This nanobody (VHH) of 122 residues is modelled against a DUF192 domain-containing protein from an unclassified member of the Flavobacteriaceae.

Target sequence: MKPHFLIFFYILLGMFFTRCGENKSSNVTQQEITFQKEGELSIINSTGEIVADFEIEIADTPYERQTGLMYRKVLQQNHAMLFVFEDSQLLNFYMKNTQIPLDLIFINDQMEIVSIYSDAQPFDQKGISSKFNSKYVLEINARESDRLAIASGMKIKFNRL

Starting design: QVQLQESGGGLVQAGGSLRLSCAAAGRTSSIFAMGWFRQAPGKEREFVGTMDWGDGITYYADSVKGRFIISRDNAKNTVYLQMNSLKPEDTAVYYCAAALKDLGRMFTFDYWGQGTQVTVSS

A model of the two together, with the target as the first chain:
Amino acid sequence: MKPHFLIFFYILLGMFFTRCGENKSSNVTQQEITFQKEGELSIINSTGEIVADFEIEIADTPYERQTGLMYRKVLQQNHAMLFVFEDSQLLNFYMKNTQIPLDLIFINDQMEIVSIYSDAQPFDQKGISSKFNSKYVLEINARESDRLAIASGMKIKFNRL
Amino acid sequence: QVQLQESGGGLVQAGGSLRLSCAAAGRTSSIFAMGWFRQAPGKEREFVGTMDWGDGITYYADSVKGRFIISRDNAKNTVYLQMNSLKPEDTAVYYCAAALKDLGRMFTFDYWGQGTQVTVSS
Repeated sequence: MKPHFLIFFYILLGMFFTRCGENKSSNVTQQEITFQKEGELSIINSTGEIVADFEIEIADTPYERQTGLMYRKVLQQNHAMLFVFEDSQLLNFYMKNTQIPLDLIFINDQMEIVSIYSDAQPFDQKGISSKFNSKYVLEINARESDRLAIASGMKIKFNRL
Repeated sequence: QVQLQESGGGLVQAGGSLRLSCAAAGRTSSIFAMGWFRQAPGKEREFVGTMDWGDGITYYADSVKGRFIISRDNAKNTVYLQMNSLKPEDTAVYYCAAALKDLGRMFTFDYWGQGTQVTVSS
């Protein structure tokens, strides 16, 4: 009985049983970037209730922030990317090389959501301003901010693993 | 290596209009995006609007959408801000800014004009 691995790491829990076949089937070299959990983040409304929880990757170097979710094919519903900047500033993002439709949530240095850009379309080159000084950006799947009732004025809390 | 000069500011009555200009000089072929920003006394600088230099697509702050229009004259390397239906809350120093570098998922405005005062009287 030969183990057969076809390794696809998707946000969808890695439900694909992996196989590494060397002599029976065509070898598939997996080159897709997969989600790597680096922390957890909660969004908290004005009454102190948690309205959403995410597992996050953290982009906190210049290189990681410039890449973001570029080239990724999937983002599971409970996964997100948190961009962390050294200073609070007006930020400008766009969907260059980004295949996943996203919501962009801009967060100030007091952990408060200051603006949300919903339903950013794949590959759209329109510049998306934070509109207000921001220190963090949380990217989640498109339209999830509406579904989860995430709004400006709510707070975040996150931890690193 | 880009120099930006705003002009067209001044005193205007509420409900009036004003057109700001921003002339770019230097390495203007490298401009990726142009933007307008403003800063009222005692407040942080805020976003007004941007134009992508390749395709001309614009994006505006909610507070000015439908009243302000960004346009350009490529022959003069000039971007404009047409401000209509002005309100006292539009009183600010207005800055033109240029981005010359695409940083992947983001870009920054690294070149700034000196600003031009717009005062809207009630």

Residues are numbered sequentially along each chain, not by an antibody scheme. Every structure and binding outcome here comes from computation rather than experiment.

The starting design lays CDR3 along a target loop running through Asn92 and Tyr94. Binder Arg105 and Phe107 hydrogen-bond to that loop backbone to backbone, while Met106 rests against target Arg65, Phe85 and Phe93. Salt bridges join binder Asp102 to target Lys96 and binder Arg105 to target Glu139. CDR2 and the framework cover the target stretch from Lys126 to Asn133, and framework Phe37 meets target Leu90.

## Candidate 1: Phe107Glu

The predicted consequence of Phe107Glu is greatly weakened binding. In CDR3, Phe107 lies against target Asn92, Tyr94 and Gly127 and pairs its backbone with Asn92. With glutamate, the nanobody cannot be placed on the target with any confidence. A charged group is probably a poor substitute for a ring covering this uncharged patch.

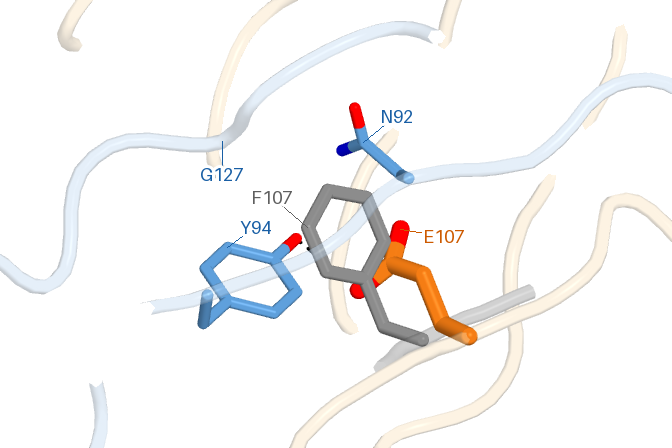
Phe107Glu beside target Asn92, Tyr94 and Gly127, with the old side chain gray, the new one orange and target residues blue. Dashes in these pictures mark polar contacts in a single prediction; the text counts only contacts that most of the models share.

## Candidate 2: Met106Tyr

The predicted effect of Met106Tyr on binding is favorable, and the edit is carried forward. Both CDR3 side chains touch target Arg65, Phe85 and Phe93, but a broad aromatic ring may fit the two phenylalanines better than flexible methionine. Elsewhere, binder Glu46, Thr108 and Trp112 gain contacts with target Phe132, Gln89 and Leu90, respectively, while others lapse, including binder Arg105's hydrogen bond to Thr98.

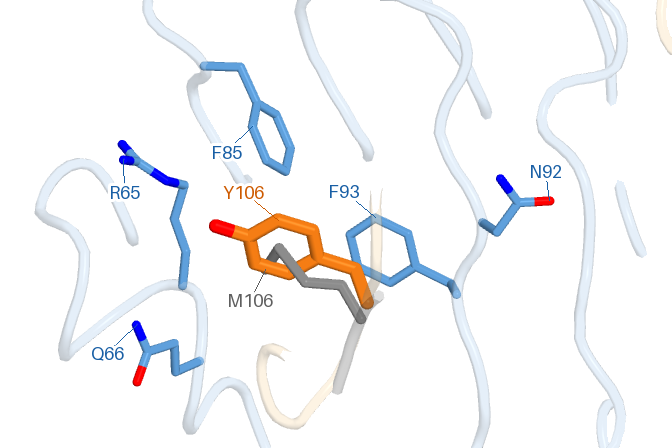
Met106Tyr among target Arg65, Phe85 and Phe93.

## Candidate 3: Met34Val

With Met34Val, binding is expected to stay level with the best design so far. Neither side chain at this CDR1 position makes lasting contact with the target, which likely explains the indifference. Met34 stays.

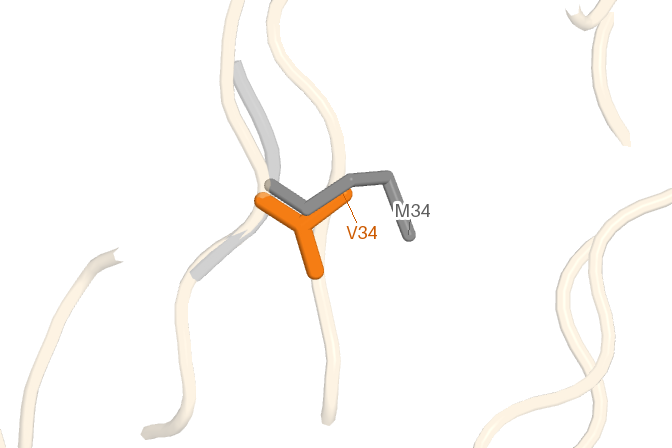
Met34Val, with no target residue near enough to draw.

## Candidate 4: Asp52Arg

Computed against the best design so far, Asp52Arg is positive for binding and is kept. Asp52 in CDR2 has no regular partner on the target, whereas arginine hydrogen-bonds to target Gln125, including its backbone. Greater reach and the ability to donate hydrogen bonds plausibly supply the gain. Around target Tyr94, binder Asp102 draws closer as Phe32 and Phe107 lose contact.

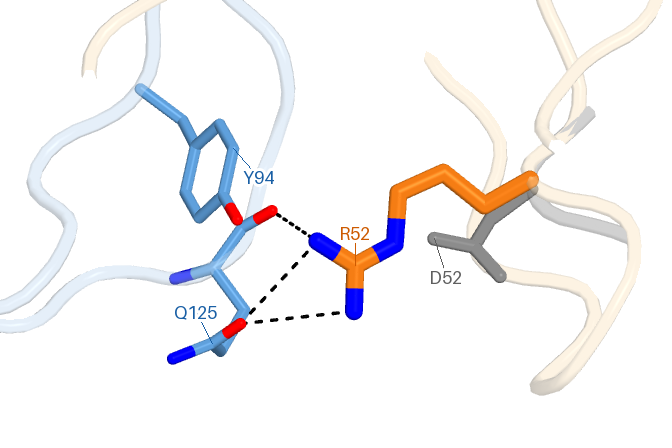
Asp52Arg near target Tyr94 and Gln125.

## Candidate 5: Thr108Leu

Thr108Leu doesn't move predicted binding. In CDR3, Thr108 only grazes target Gln89, Leu90 and Leu91. Leucine settles against Gln89 and binder Tyr106 gains a hydrogen bond to target Arg65, but binder Trp112 loses target Leu90. These shifts may offset each other, and threonine is retained.

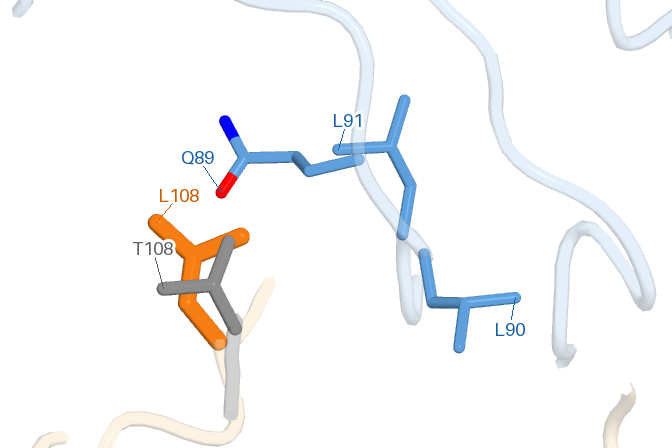
Thr108Leu beside target Gln89, Leu90 and Leu91.

## Candidate 6: Leu103Pro

The modelled consequence of Leu103Pro is much weaker binding. Leu103 in CDR3 just brushes target Gln66, while proline lies against target Tyr94 and makes backbone hydrogen bonds to Tyr94 and Lys96. Farther away, binder Glu44 and Glu46 lose target Phe132, and binder Phe47 loses its backbone pairing with Lys131. Proline's constrained backbone may reshape the loop and disturb how the whole nanobody sits.

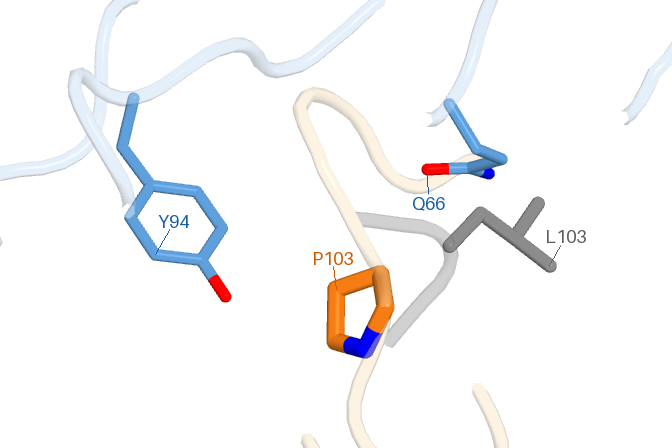
Leu103Pro near target Gln66 and Tyr94.

## Candidate 7: Tyr106Gln

The predicted effect of Tyr106Gln on binding is strongly detrimental. Glutamine still touches target Phe85 and Phe93 and hydrogen-bonds to the Arg65 backbone, but gives up tyrosine's packing against Arg65 and Gln66. Framework contacts with target Lys131 and Phe132 also drop away. A polar amide seems ill suited to a site lined by aromatic rings.

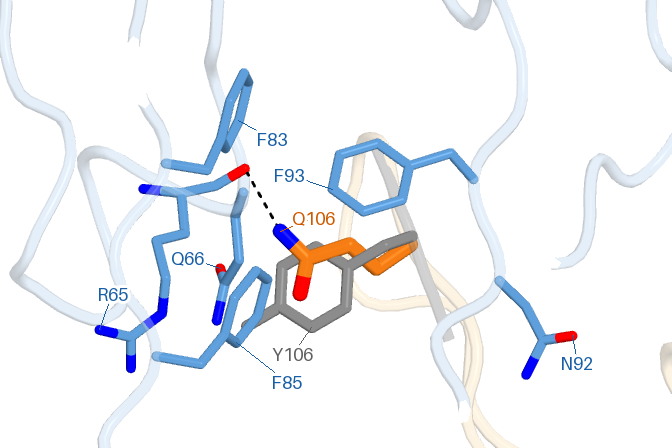
Tyr106Gln among target Arg65, Gln66, Phe85 and Phe93.

## Candidate 8: Tyr59Leu

Once Tyr59Leu is made, binding is expected to increase, and this becomes the best design so far. In CDR2, tyrosine covers target Gly127, Ile128 and Ser129, while leucine touches only Gly127 and Ile128. Binder Tyr106 gains a hydrogen bond to target Arg65, but binder Asp62 loses its salt bridge to Lys131 and Arg52 keeps only its bond to the Gln125 backbone. A smaller hydrophobic group may sit more comfortably here, though the contacts do not clearly explain the gain.

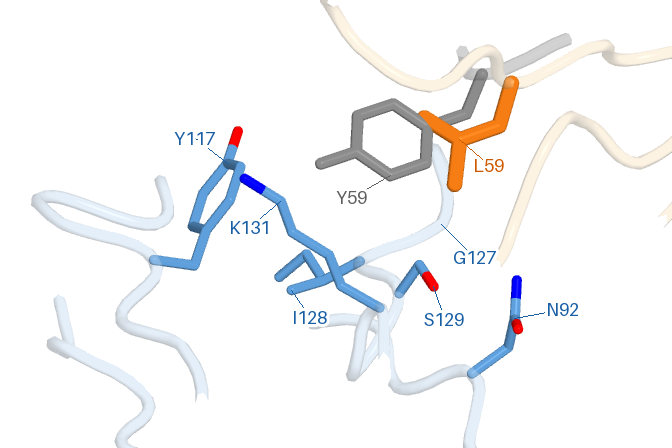
Tyr59Leu alongside target Gly127, Ile128 and Ser129.

## Candidate 9: Tyr106Val

Computed against the best design so far, Tyr106Val is strongly negative for binding. Valine keeps contact with target Phe85 and Phe93 but loses both the packing and the hydrogen bond with Arg65. New backbone hydrogen bonds from CDR3 to target Gln66 do not compensate. Taken with methionine and glutamine, this suggests the site needs both bulk and a largely nonpolar surface.

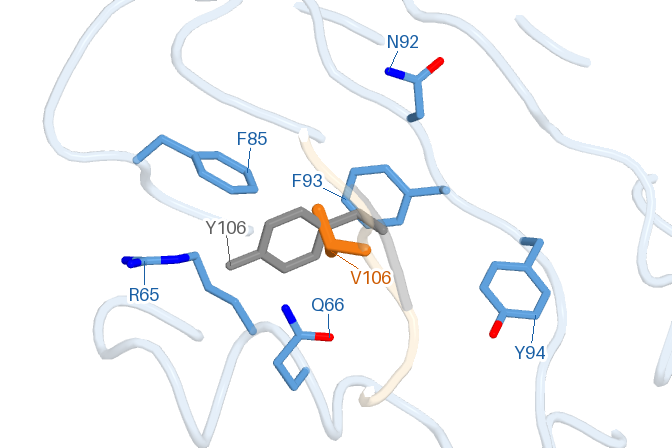
Tyr106Val among target Arg65, Gln66, Phe85 and Phe93.

## Candidate 10: Arg52Lys

Arg52Lys leaves predicted binding where it is. Lysine makes the same hydrogen bond to the backbone of target Gln125 as arginine, so either long, positively charged donor appears to serve. Arginine remains in place.

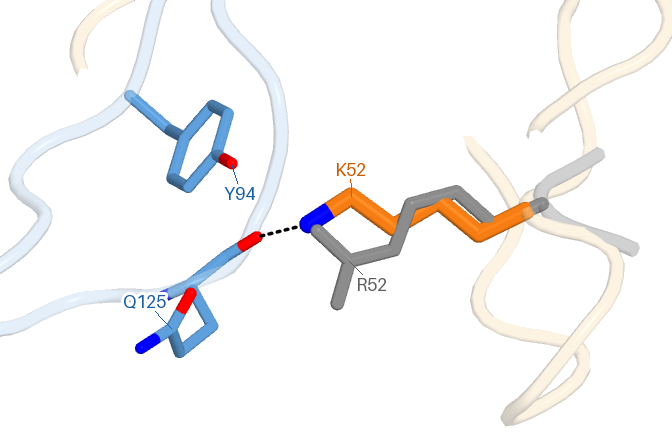
Arg52Lys near target Tyr94 and Gln125.

## Candidate 11: Phe109Tyr

The predicted consequence of Phe109Tyr is strengthened binding, and the edit is adopted. Phe109 in CDR3 makes only glancing contact with target Leu90 and Asn92. Tyrosine rests against both and hydrogen-bonds to Asn92. The added hydroxyl likely secures the ring at a spot offering both a nonpolar surface and a polar partner.

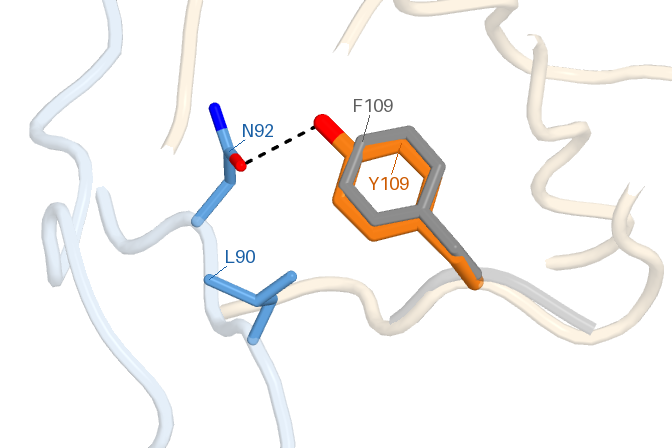
Phe109Tyr beside target Leu90 and Asn92.

## Candidate 12: Arg105Tyr

The modelled effect of Arg105Tyr on binding is neutral, so Arg105 stays. Both CDR3 residues pair their backbones with target Gln66 and Tyr94. Tyrosine trades the Glu139 salt bridge for a hydrogen bond, drops the bond to Thr98, and spreads over target Thr67, Gly68, Leu69 and Phe83, also bonding to the Leu69 backbone. The wider packing may make up for the lost charge pair.

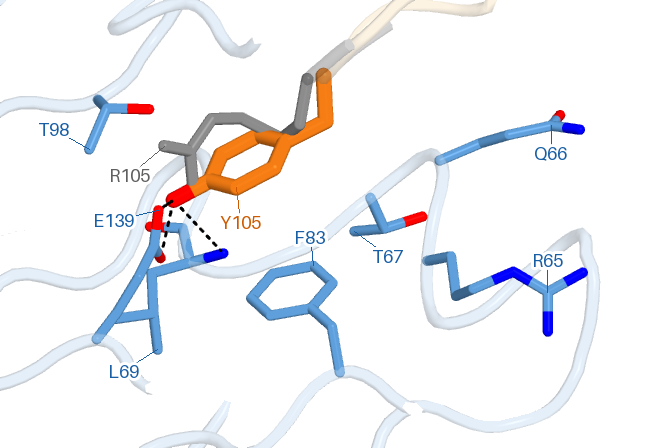
Arg105Tyr among target Gln66, Thr67, Leu69, Phe83, Thr98 and Glu139.

## Candidate 13: Leu103Pro

With Leu103Pro, now in a design carrying Leu59 and Tyr109, binding is expected to fall sharply. Proline exchanges leucine's contact with target Gln66 for contact with Tyr94 and a backbone hydrogen bond to Lys96. Its binder neighbor Asp102 loses both the Tyr94 hydrogen bond and the Lys96 salt bridge. The losses differ from those in candidate 6, but again suggest that proline distorts CDR3.

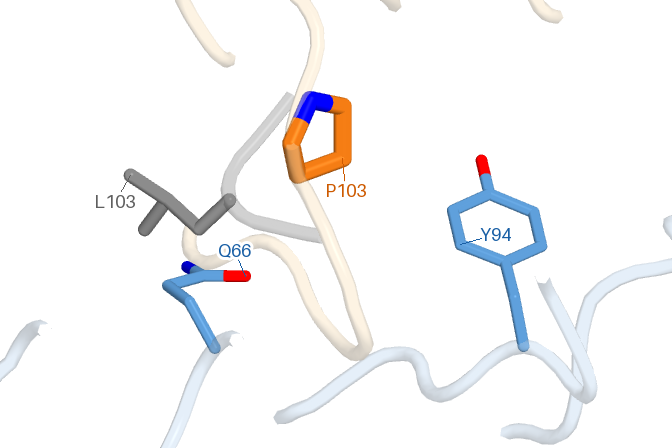
Leu103Pro near target Gln66 and Tyr94.

## Candidate 14: Thr108Val

Computed against the best design so far, Thr108Val is flat for binding and is not kept. Threonine and the similarly shaped valine both lean on target Gln89. As the leucine edit also suggests, the hydroxyl seems dispensable and extra hydrophobicity brings little.

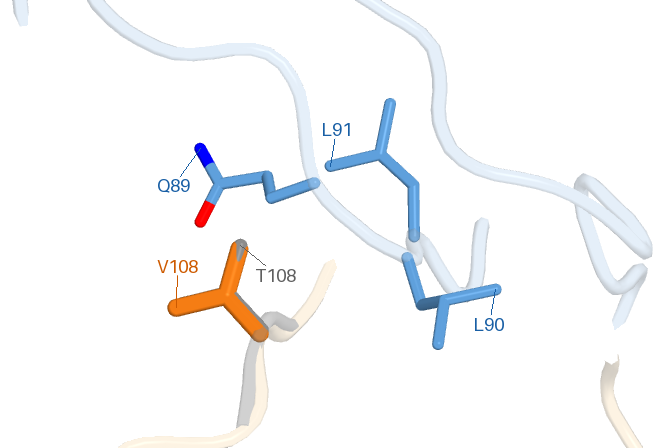
Thr108Val beside target Gln89, Leu90 and Leu91.

## Candidate 15: Arg105Lys

Arg105Lys doesn't shift predicted binding, and arginine is retained. Lysine preserves the backbone pairing with target Gln66 and Tyr94 and the salt bridge to Glu139. It loses target Phe93 and Thr98 but picks up Thr67. Arginine, tyrosine and lysine all share that backbone pairing and reach Glu139 with a polar tip, which may be why they fare alike.

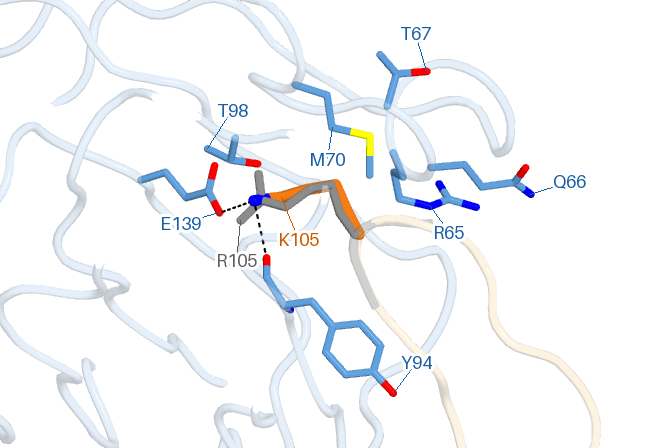
Arg105Lys among target Gln66, Thr67, Met70, Tyr94, Thr98 and Glu139.

## Candidate 16: Arg52Phe

The predicted consequence of Arg52Phe is severely weakened binding. Phenylalanine cannot donate the hydrogen bond to the target Gln125 backbone and only skims Gly127. Binder Leu59 also loses target Ile128, and binder Tyr109 no longer lies against Leu90 and Asn92. Beyond removing a donor, the rigid ring may unsettle the surrounding fit.

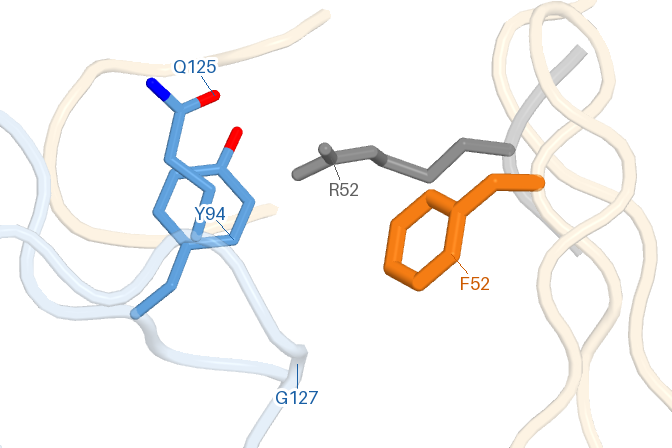
Arg52Phe near target Tyr94, Gln125 and Gly127.

## Candidate 17: Thr50Val

The predicted effect of Thr50Val on binding is neutral. At this CDR2 position, threonine and valine both make only marginal contact with target Asn92, so swapping a hydroxyl for a methyl probably changes little. Thr50 stays.

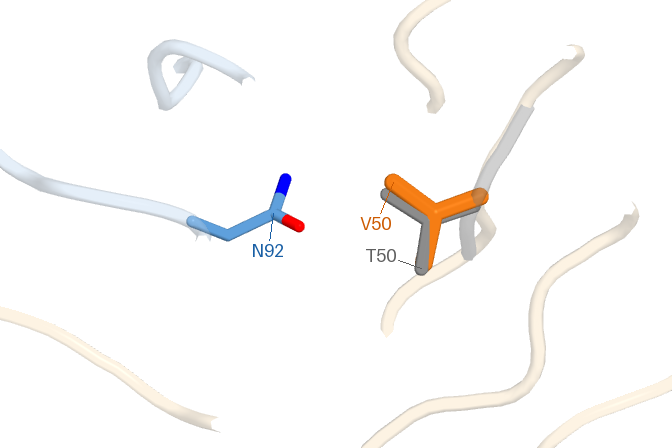
Thr50Val near target Asn92.

## The final design

The best design overall is candidate 11, which combines Met106Tyr, Asp52Arg, Tyr59Leu and Phe109Tyr. It is predicted to bind far better than the starting design, and its interface is modelled with confidence.

Final design: QVQLQESGGGLVQAGGSLRLSCAAAGRTSSIFAMGWFRQAPGKEREFVGTMRWGDGITLYADSVKGRFIISRDNAKNTVYLQMNSLKPEDTAVYYCAAALKDLGRYFTYDYWGQGTQVTVSS

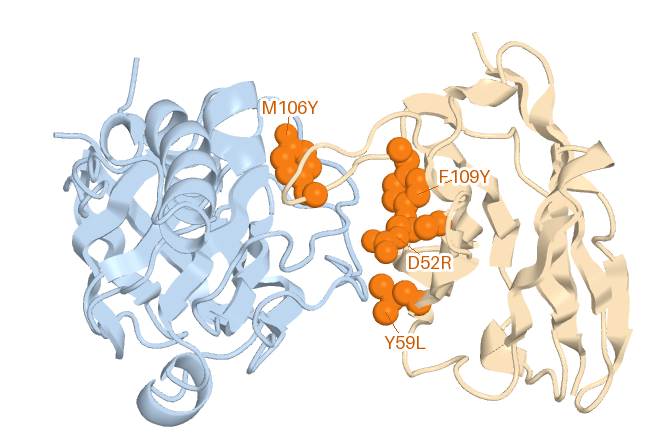
The whole final complex, with the target pale blue, the binder pale orange and side chains that differ from the start as orange spheres.

## What this target wants from a binder

The predictions favor a CDR3 that pairs its backbone with target Gln66, Asn92 and Tyr94 and presents aromatic side chains. Binder Tyr106 spans target Arg65, Phe85 and Phe93, Phe107 covers Asn92 and Tyr94, and Tyr109 meets Leu90 while hydrogen-bonding to Asn92. Binder position 105 accepts arginine, lysine or tyrosine, each able to reach target Glu139.

In CDR2, they favor a long, positively charged donor at position 52 for the target Gln125 backbone, and leucine over tyrosine at position 59, which in the final model touches target Gly127, Ile128 and Ser129. Framework contacts with target Leu90, Lys131 and Phe132 complete the interface, as does binder Asp102's salt bridge to Lys96, though none of the binder residues making them is edited. Binder positions 34, 50 and 108 tolerate the modest substitutions tried, without predicted gain.

The predictions argue against glutamate at binder position 107, glutamine or valine at 106, phenylalanine at 52 and proline at 103. Several of these make new local contacts while losing others elsewhere, so an edit is best judged across the whole interface.